Researcher: The target is 8-oxo-dGTP diphosphatase from Syntrophobacteraceae, and the starting design is an 83-residue minibinder. How does it sit?

Target: MEDRDRAKQVTAAILLRGREVFIAQRPPGDRLAFRWEFPGGTVEEGETPEACLKREMEEEFGIQVQVLSFFARSLYRYDHGLIDLQAYRVRWTGGRLQPRVHAAVAWVPISRLDRYDLAPADRPFVQKLRCELDTKRK

Starting design: DPLYLFPFEFRAPADDDDDDDDDDDEISIRITFSLSSEELARFTPEELYEYFLRILEKLIDDPEEIEKALEKFMEALKAAQQQ

Structure prediction before any mutation:
């Protein structure tokens, strides 16, 4: 009961390329099957969120990333539990993209993110991305 | 457990809510589908076509762009299966 009430720490990668961002589609048979997300994973015991994100990007995609900075946090309650989703800006530094667990990956213009069926916990990041893109125009 | 990657690239006009930058009057959307060898052996090319079509219809506005991309996918898949 208490484990169900505690927020699970989850990381997300904000991987930008110009005005595009990297997103990945959850596989069939998953609880949020076919929903899109900023990829990452659950923080393990004794692991920092930054180390988690580096590990998950290598495991899920075969790529190496440098974690640059904290981006945003989304605390969301799903039917199966409470998620504390912590997003970090990352830079792709090595490896070849091989999506090992996701059904699809995409580089999507930030302006079109609202057309993708994102997982609910990930949706607040879209607004911040759009705001940051507008600020860089100036 | 090898993965088969099917990259797609789509061209679309920029949304009216995007920047008014003249260099951005057409945008590029890149989507890569990942299939395991089990999935590739289990489904016919026509079943994969319909599966990807359902996903792409939610994401890409122009059905002619979708059809064009899937036809290229079908040709590549059938050629690979004959090898």
């Amino acid at each position: 009961m208490e484990d169900r009430d505690r927020a699970k720490q989850v990381t997300a990668a904000i991987l930008l390329r110009g005005r595009e961002v990297f997103i990945a589609q959850r596989p069939p048979g998953d609880r949020l099957a076919f929903r899109w997300e900023f990829p990452g994973g659950t923080v393990e015991e004794g692991e920092t969120p930054e180390a988690c994100l580096k590990r998950e990007m290598e495991e899920e995609f075969g790529i190496q990333v440098q974690v640059l900075s904290f981006f945003a946090r989304s605390l969301y309650r799903y039917d199966h539990g409470l998620i504390d989703l912590q997003a970090y800006r990352v830079r792709w530094t090595g490896g070849r993209l091989q999506p090992r667990v996701h059904a699809a990956v995409a580089w999507v213009p930030i302006s079109r993110l609202d057309r993708y069926d994102l997982a609910p916990a990930d949706r607040p990041f879209v607004q911040k991305l759009r705001c940051e893109l507008d600020t860089k125009r100036k | 457990d090898p993965l088969y990657l099917f990259p797609f690239e789509f061209r679309a006009p920029a949304d009216d809510d995007d920047d008014d930058d003249d260099d951005d009057d057409e945008i590029s959307i890149r989507i890569t589908f990942s299939l395991s060898s089990e999935e590739l052996a289990r489904f016919t090319p026509e079943e994969l076509y319909e599966y990807f079509l359902r996903i792409l219809e939610k994401l890409i506005d122009d059905p002619e762009e979708i059809e064009k991309a899937l036809e290229k996918f079908m040709e590549a898949l059938k050629a690979a299966q004959q090898q």

Modeller: The binder's second strand pairs with a target strand, making backbone hydrogen bonds to A103, V105 and W107. Its first strand rests against target P99 and R100, its second helix meets target F34, W36 and Y116, and acidic loop residues reach target R112 and R115. All structures and binding effects here are computed estimates, untested by experiment.

Researcher: What does D18->N do?

Modeller: It is predicted to be harmless. Neither side chain holds a lasting contact with the target from this loop, so the charge seems dispensable here. The starting design remains the running best.

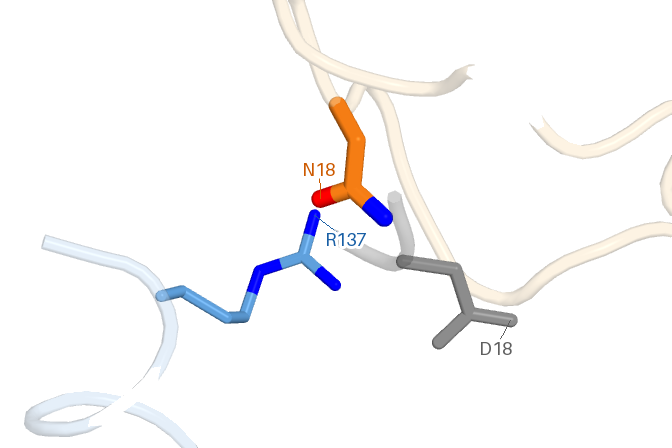
D18->N near target R137, with the old binder overlaid on the new pose, the old side chain gray, the new one orange and target residues blue. These views use one predicted model apiece and draw its polar contacts as dashes; the text follows the consensus of the predictions, so the two can differ.

Researcher: What about D15->Y + L59->Q + D61->Q?

Modeller: Predicted binding is weaker, and the set is dropped. Binder D15 and D61 formed salt bridges with the target's arginines, while L59 lay against target W36 and Y116. The variant cannot be placed reliably, and the three mutations cannot be judged separately.

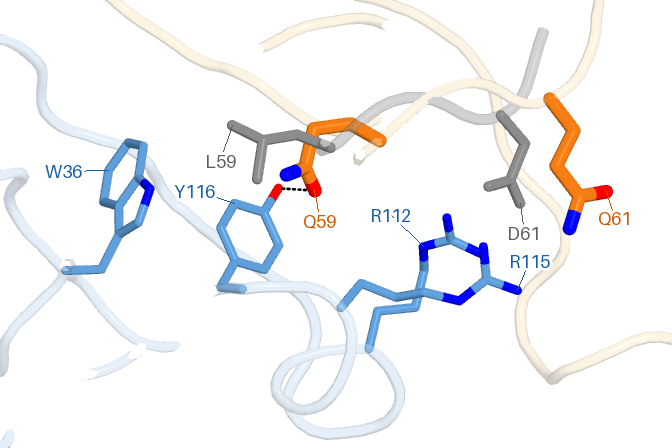
L59->Q and D61->Q with target W36, R112, R115 and Y116.

Researcher: And D15->E?

Modeller: The predicted effect is neutral. Glutamate keeps the salt bridge to target R115, so the loop apparently accommodates a longer acid. D15 stays.

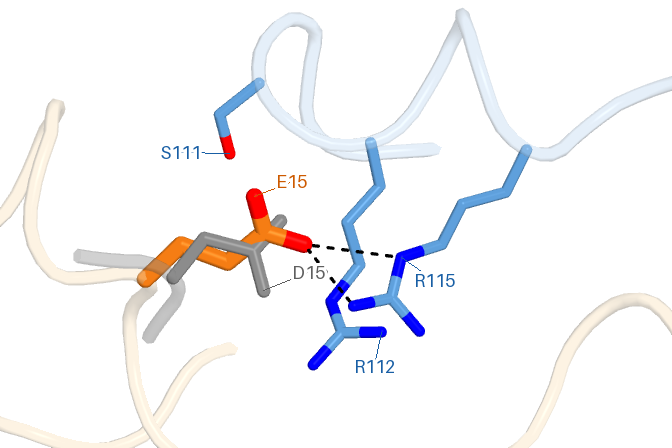
D15->E with target S111, R112 and R115.

Researcher: How does A12->Q fare?

Modeller: It brings a large predicted gain and becomes the running best. Like alanine, this first-strand glutamine only grazes target R112, so its own contact explains little. Elsewhere, binder Y51 gains a hydrogen bond to target Q25 and contact with A103, and binder L59 reaches target R115, while binder I29 leaves target R112. The benefit may come from how the whole binder settles.

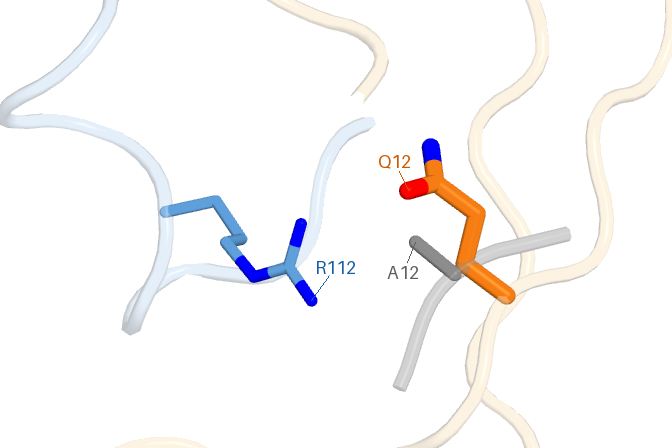
A12->Q beside target R112.

Researcher: What happens with D15->Y alone?

Modeller: The predicted effect is negative, so D15 stays. The aspartate now bridges to target R112 and R115, whereas tyrosine merely brushes R112. Binder Y51 also loses its bond to target Q25, and binder L59 its contact with target R115. The bulky ring may matter as much as the missing charge.

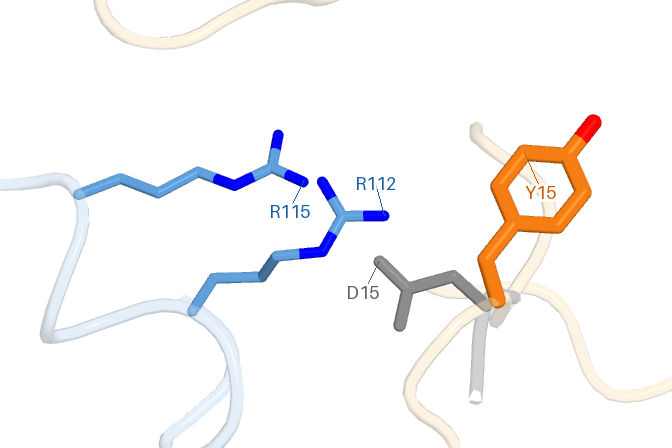
D15->Y with target R112 and R115.

Researcher: And F33->N?

Modeller: That gives a large predicted loss and is discarded. The phenylalanine, on the pairing strand, lay against target A104, and with asparagine no dependable pose emerges. A small polar residue plausibly removes hydrophobic support for the strand.

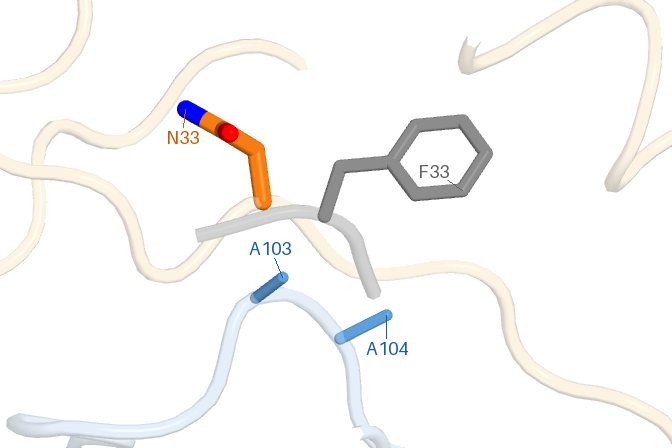
F33->N with target A103 and A104, the variant overlaid on the earlier design's pose.

Researcher: What does D61->N do?

Modeller: Predicted binding is far weaker, so D61 stays. This loop aspartate formed a salt bridge with target R115, and the variant's placement is uncertain. Asparagine is nearly the same size but neutral, which suggests the charge is what counts.

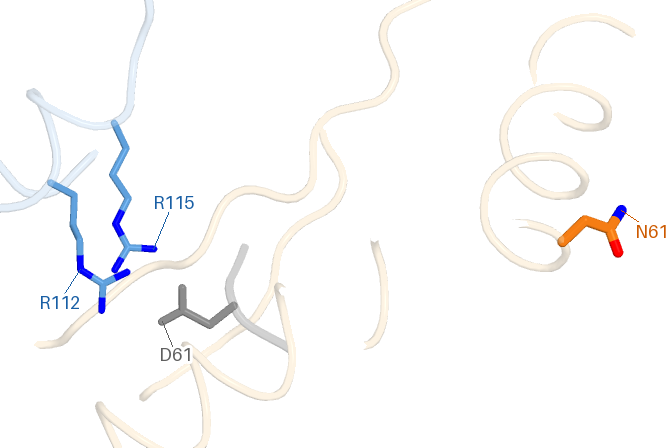
D61->N with target R112 and R115, the variant overlaid on the earlier design's pose.

Researcher: How about L5->F + S34->I + L59->R?

Modeller: The combination is predicted to be harmful and is left behind. Binder F5 still meets target P99. Binder I34 keeps the strand pairing and adds nonpolar contact with target A103 and A104, but cannot make serine's hydrogen bond to the P99 backbone. Binder R59 stays against target Y116 and makes a backbone hydrogen bond to R115, yet brings positive charge to an arginine-rich patch. Binder Y51 also loses target Q25 and A103. No single cause is isolated.

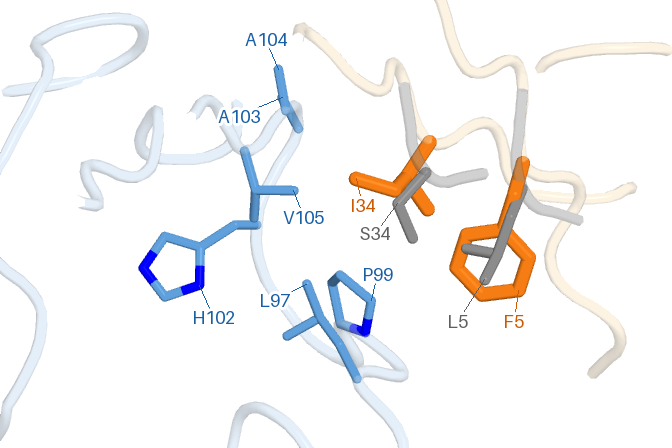
S34->I and L5->F with target L97, P99 and H102 through V105.

Researcher: And D18->Q + D21->Y + I31->F?

Modeller: This is a predicted loss, and none is kept. In the running best, binder D18 bonds to target S111 and R112, and binder D21 pairs with target R19. Their replacements lose those links. Binder F31 reaches target W36 and A104, where isoleucine only skimmed V105 and A106. The lost polar contacts may outweigh that, or the ring may fit poorly.

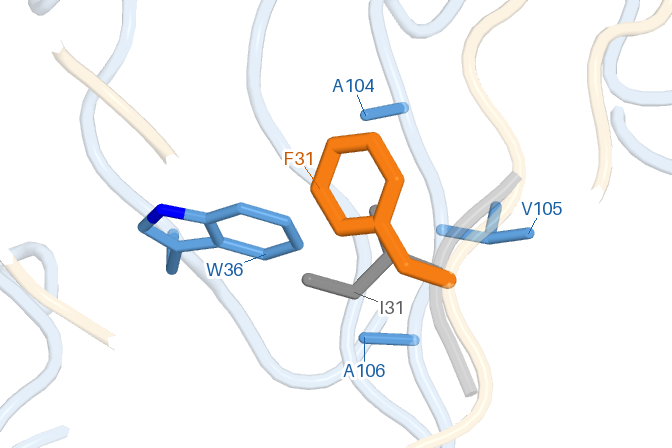
I31->F with target W36, A104, V105 and A106.

Researcher: What about Y51->R?

Modeller: The predicted effect is positive, making this the running best. On the second helix, arginine gives up tyrosine's contacts with target Q25 and A103, keeps F34 and adds P28. Its long, flexible side chain may lie well along those rings. Binder F33 also leaves target A104, hinting that its importance lies more in supporting the binder's fold.

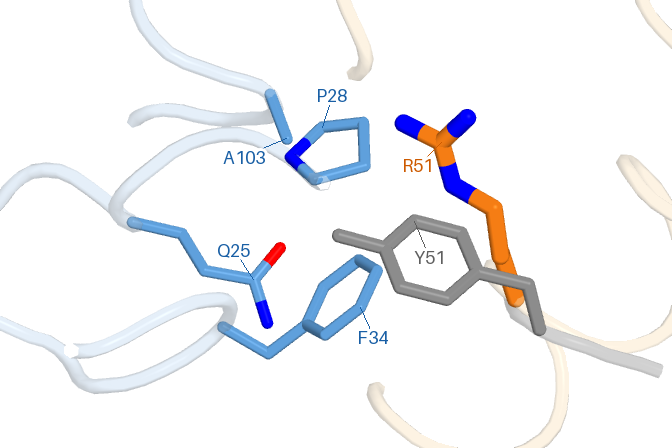
Y51->R with target Q25, P28, F34 and A103.

Researcher: And L5->P?

Modeller: Predicted binding is weaker, so L5 stays. Leucine rested on target P99, while proline makes no persistent contact. Binder L3 shifts from target Q98 to V101, and binder S34 loses its bond to the P99 backbone. Proline lacks a backbone NH and may distort the first strand.

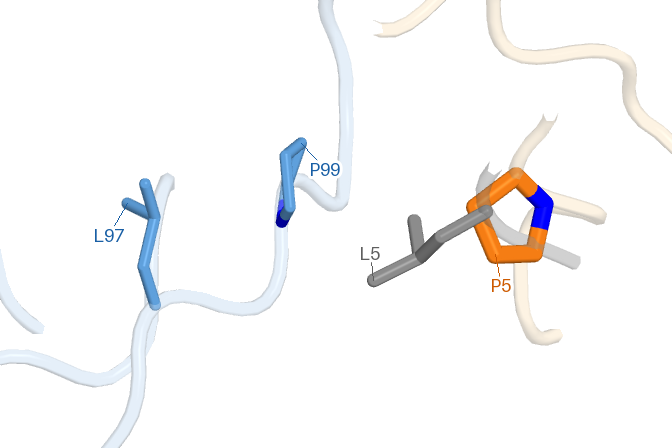
L5->P with target L97 and P99.

Researcher: How does D15->P + I27->E + L59->A fare?

Modeller: Together they give a predicted gain and form the new running best. Binder P15 gives up the salt bridges and only grazes target S111, so an acid is not essential there. Binder E27 keeps target P109 but leaves R112, which binder I29 regains. Binder A59 trades contact with target R115 for a backbone hydrogen bond to R112, and keeps Y116. A smaller side chain might let the helix sit closer, but the credit belongs to the set.

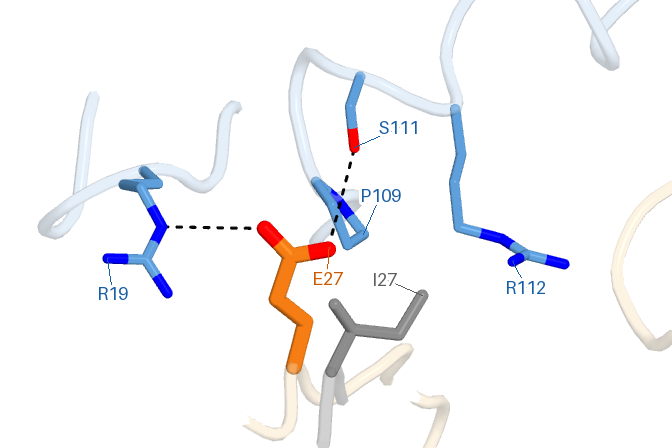
I27->E with target R19, P109, S111 and R112.

Researcher: What does E67->Q do?

Modeller: Predicted binding is essentially unchanged, and E67 stays. Neither residue engages the target from this third-helix position. Binder L3 loses contact with target P99 at no evident cost.

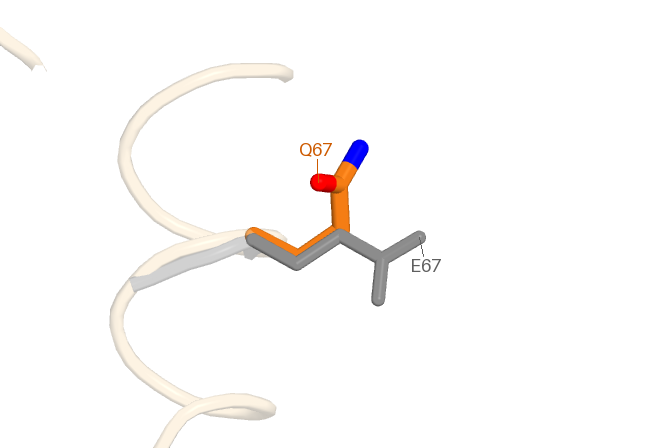
E67->Q, with no target residue near enough to show.

Researcher: And R30->T?

Modeller: It is predicted to be harmless, but is not adopted. Arginine formed a salt bridge with target E20 while sitting near the like-charged R17. Threonine removes attraction and repulsion alike, which may cancel, and preserves the backbone pairing and side-chain contact with target W107.

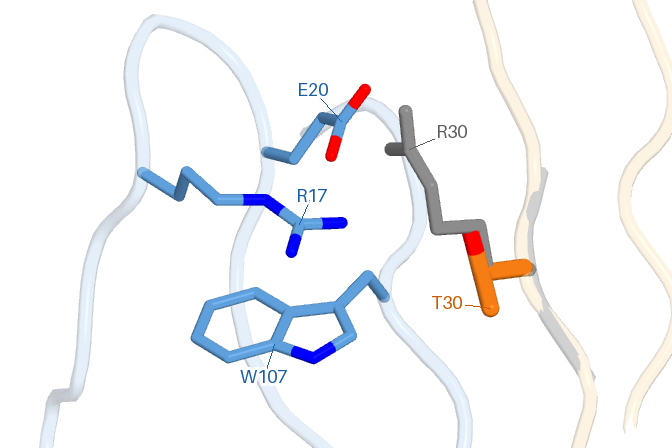
R30->T with target R17, E20 and W107.

Researcher: What about R30->T + S34->A + K58->A?

Modeller: The predicted effect is neutral, so the running best stands. Binder T30 behaves as before. Binder A34 loses the hydrogen bond to target P99 but still touches it and pairs with A103. Binder A58 makes a backbone hydrogen bond to target R115, which lysine only brushed, while binder R51 loses target P28. Small effects could be offsetting each other.

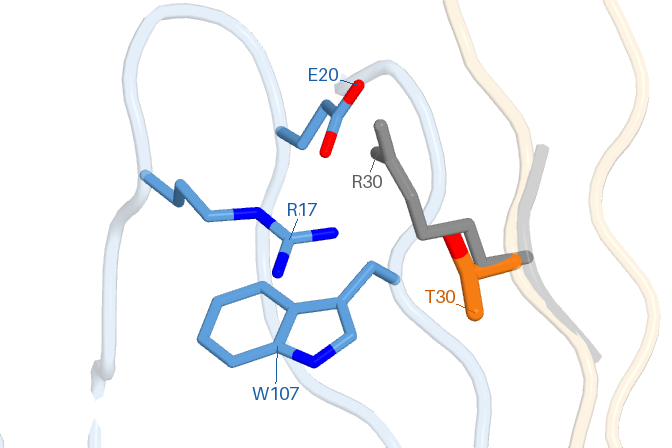
R30->T, from the combined variant, with target R17, E20 and W107.

Researcher: And S34->A alone?

Modeller: There is no real predicted gain or loss, and S34 stays. The contact with target P99 and the pairing with A103 survive, so the hydroxyl's bond appears optional. Its absence alone is unlikely to explain the earlier loss with the set containing isoleucine.

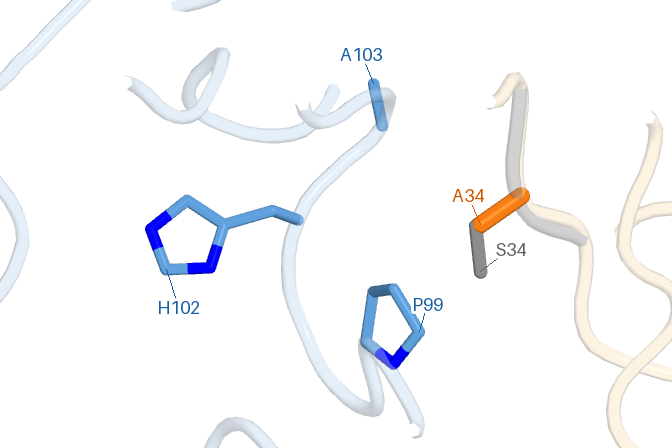
S34->A with target P99, H102 and A103.

Researcher: How does I29->V fare?

Modeller: Predicted binding is about the same, and I29 stays. The shorter valine loses target R112 but keeps P109, and it suits a strand just as well.

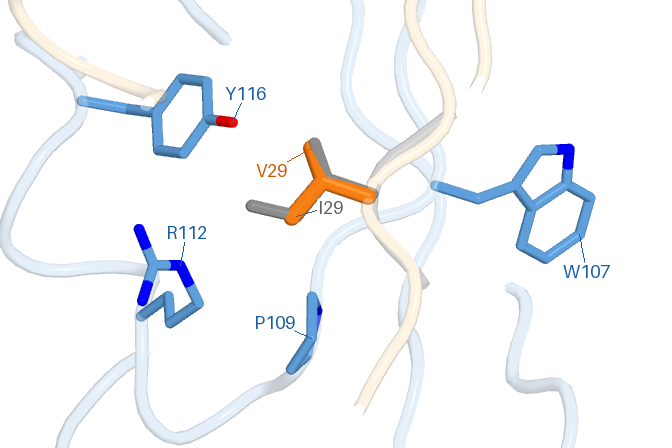
I29->V with target W107, P109, R112 and Y116.

Researcher: Which design comes out best overall?

Modeller: The one carrying A12->Q + D15->P + I27->E + Y51->R + L59->A. Its predicted binding is far stronger than the start's, and its interface is modelled with confidence.

Final design: DPLYLFPFEFRQPAPDDDDDDDDDDEESIRITFSLSSEELARFTPEELYERFLRILEKAIDDPEEIEKALEKFMEALKAAQQQ

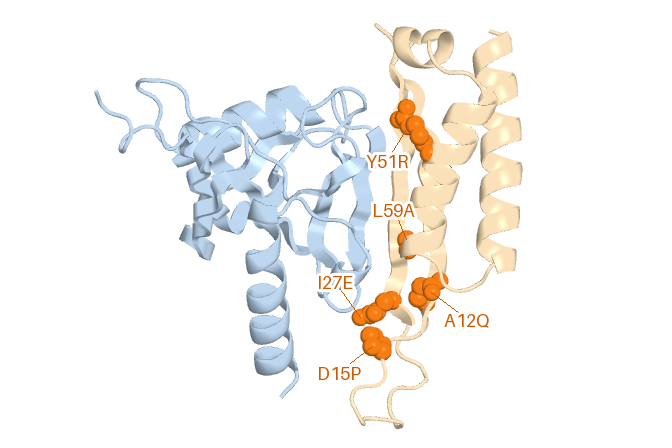
The final complex, with the target pale blue, the binder pale orange and the side chains that differ from the start as orange spheres.

Researcher: So what does this target want from a binder?

Modeller: The predictions favor a strand whose backbone at binder positions 30, 32 and 34 pairs with target W107, V105 and A103. They favor an acid at 61 facing target R112 and R115, leucine at 5 against target P99, an aliphatic residue at 29 against target P109, and phenylalanine at 33. Glutamine at 12 gives the largest predicted gain, probably indirectly, and arginine at 51 suits target P28 and F34. Binder P15, E27 and A59 are supported only as a group.

Position 30 tolerates threonine, and 34 alanine. The predictions argue against asparagine at 33 or 61, proline at 5 and tyrosine at 15.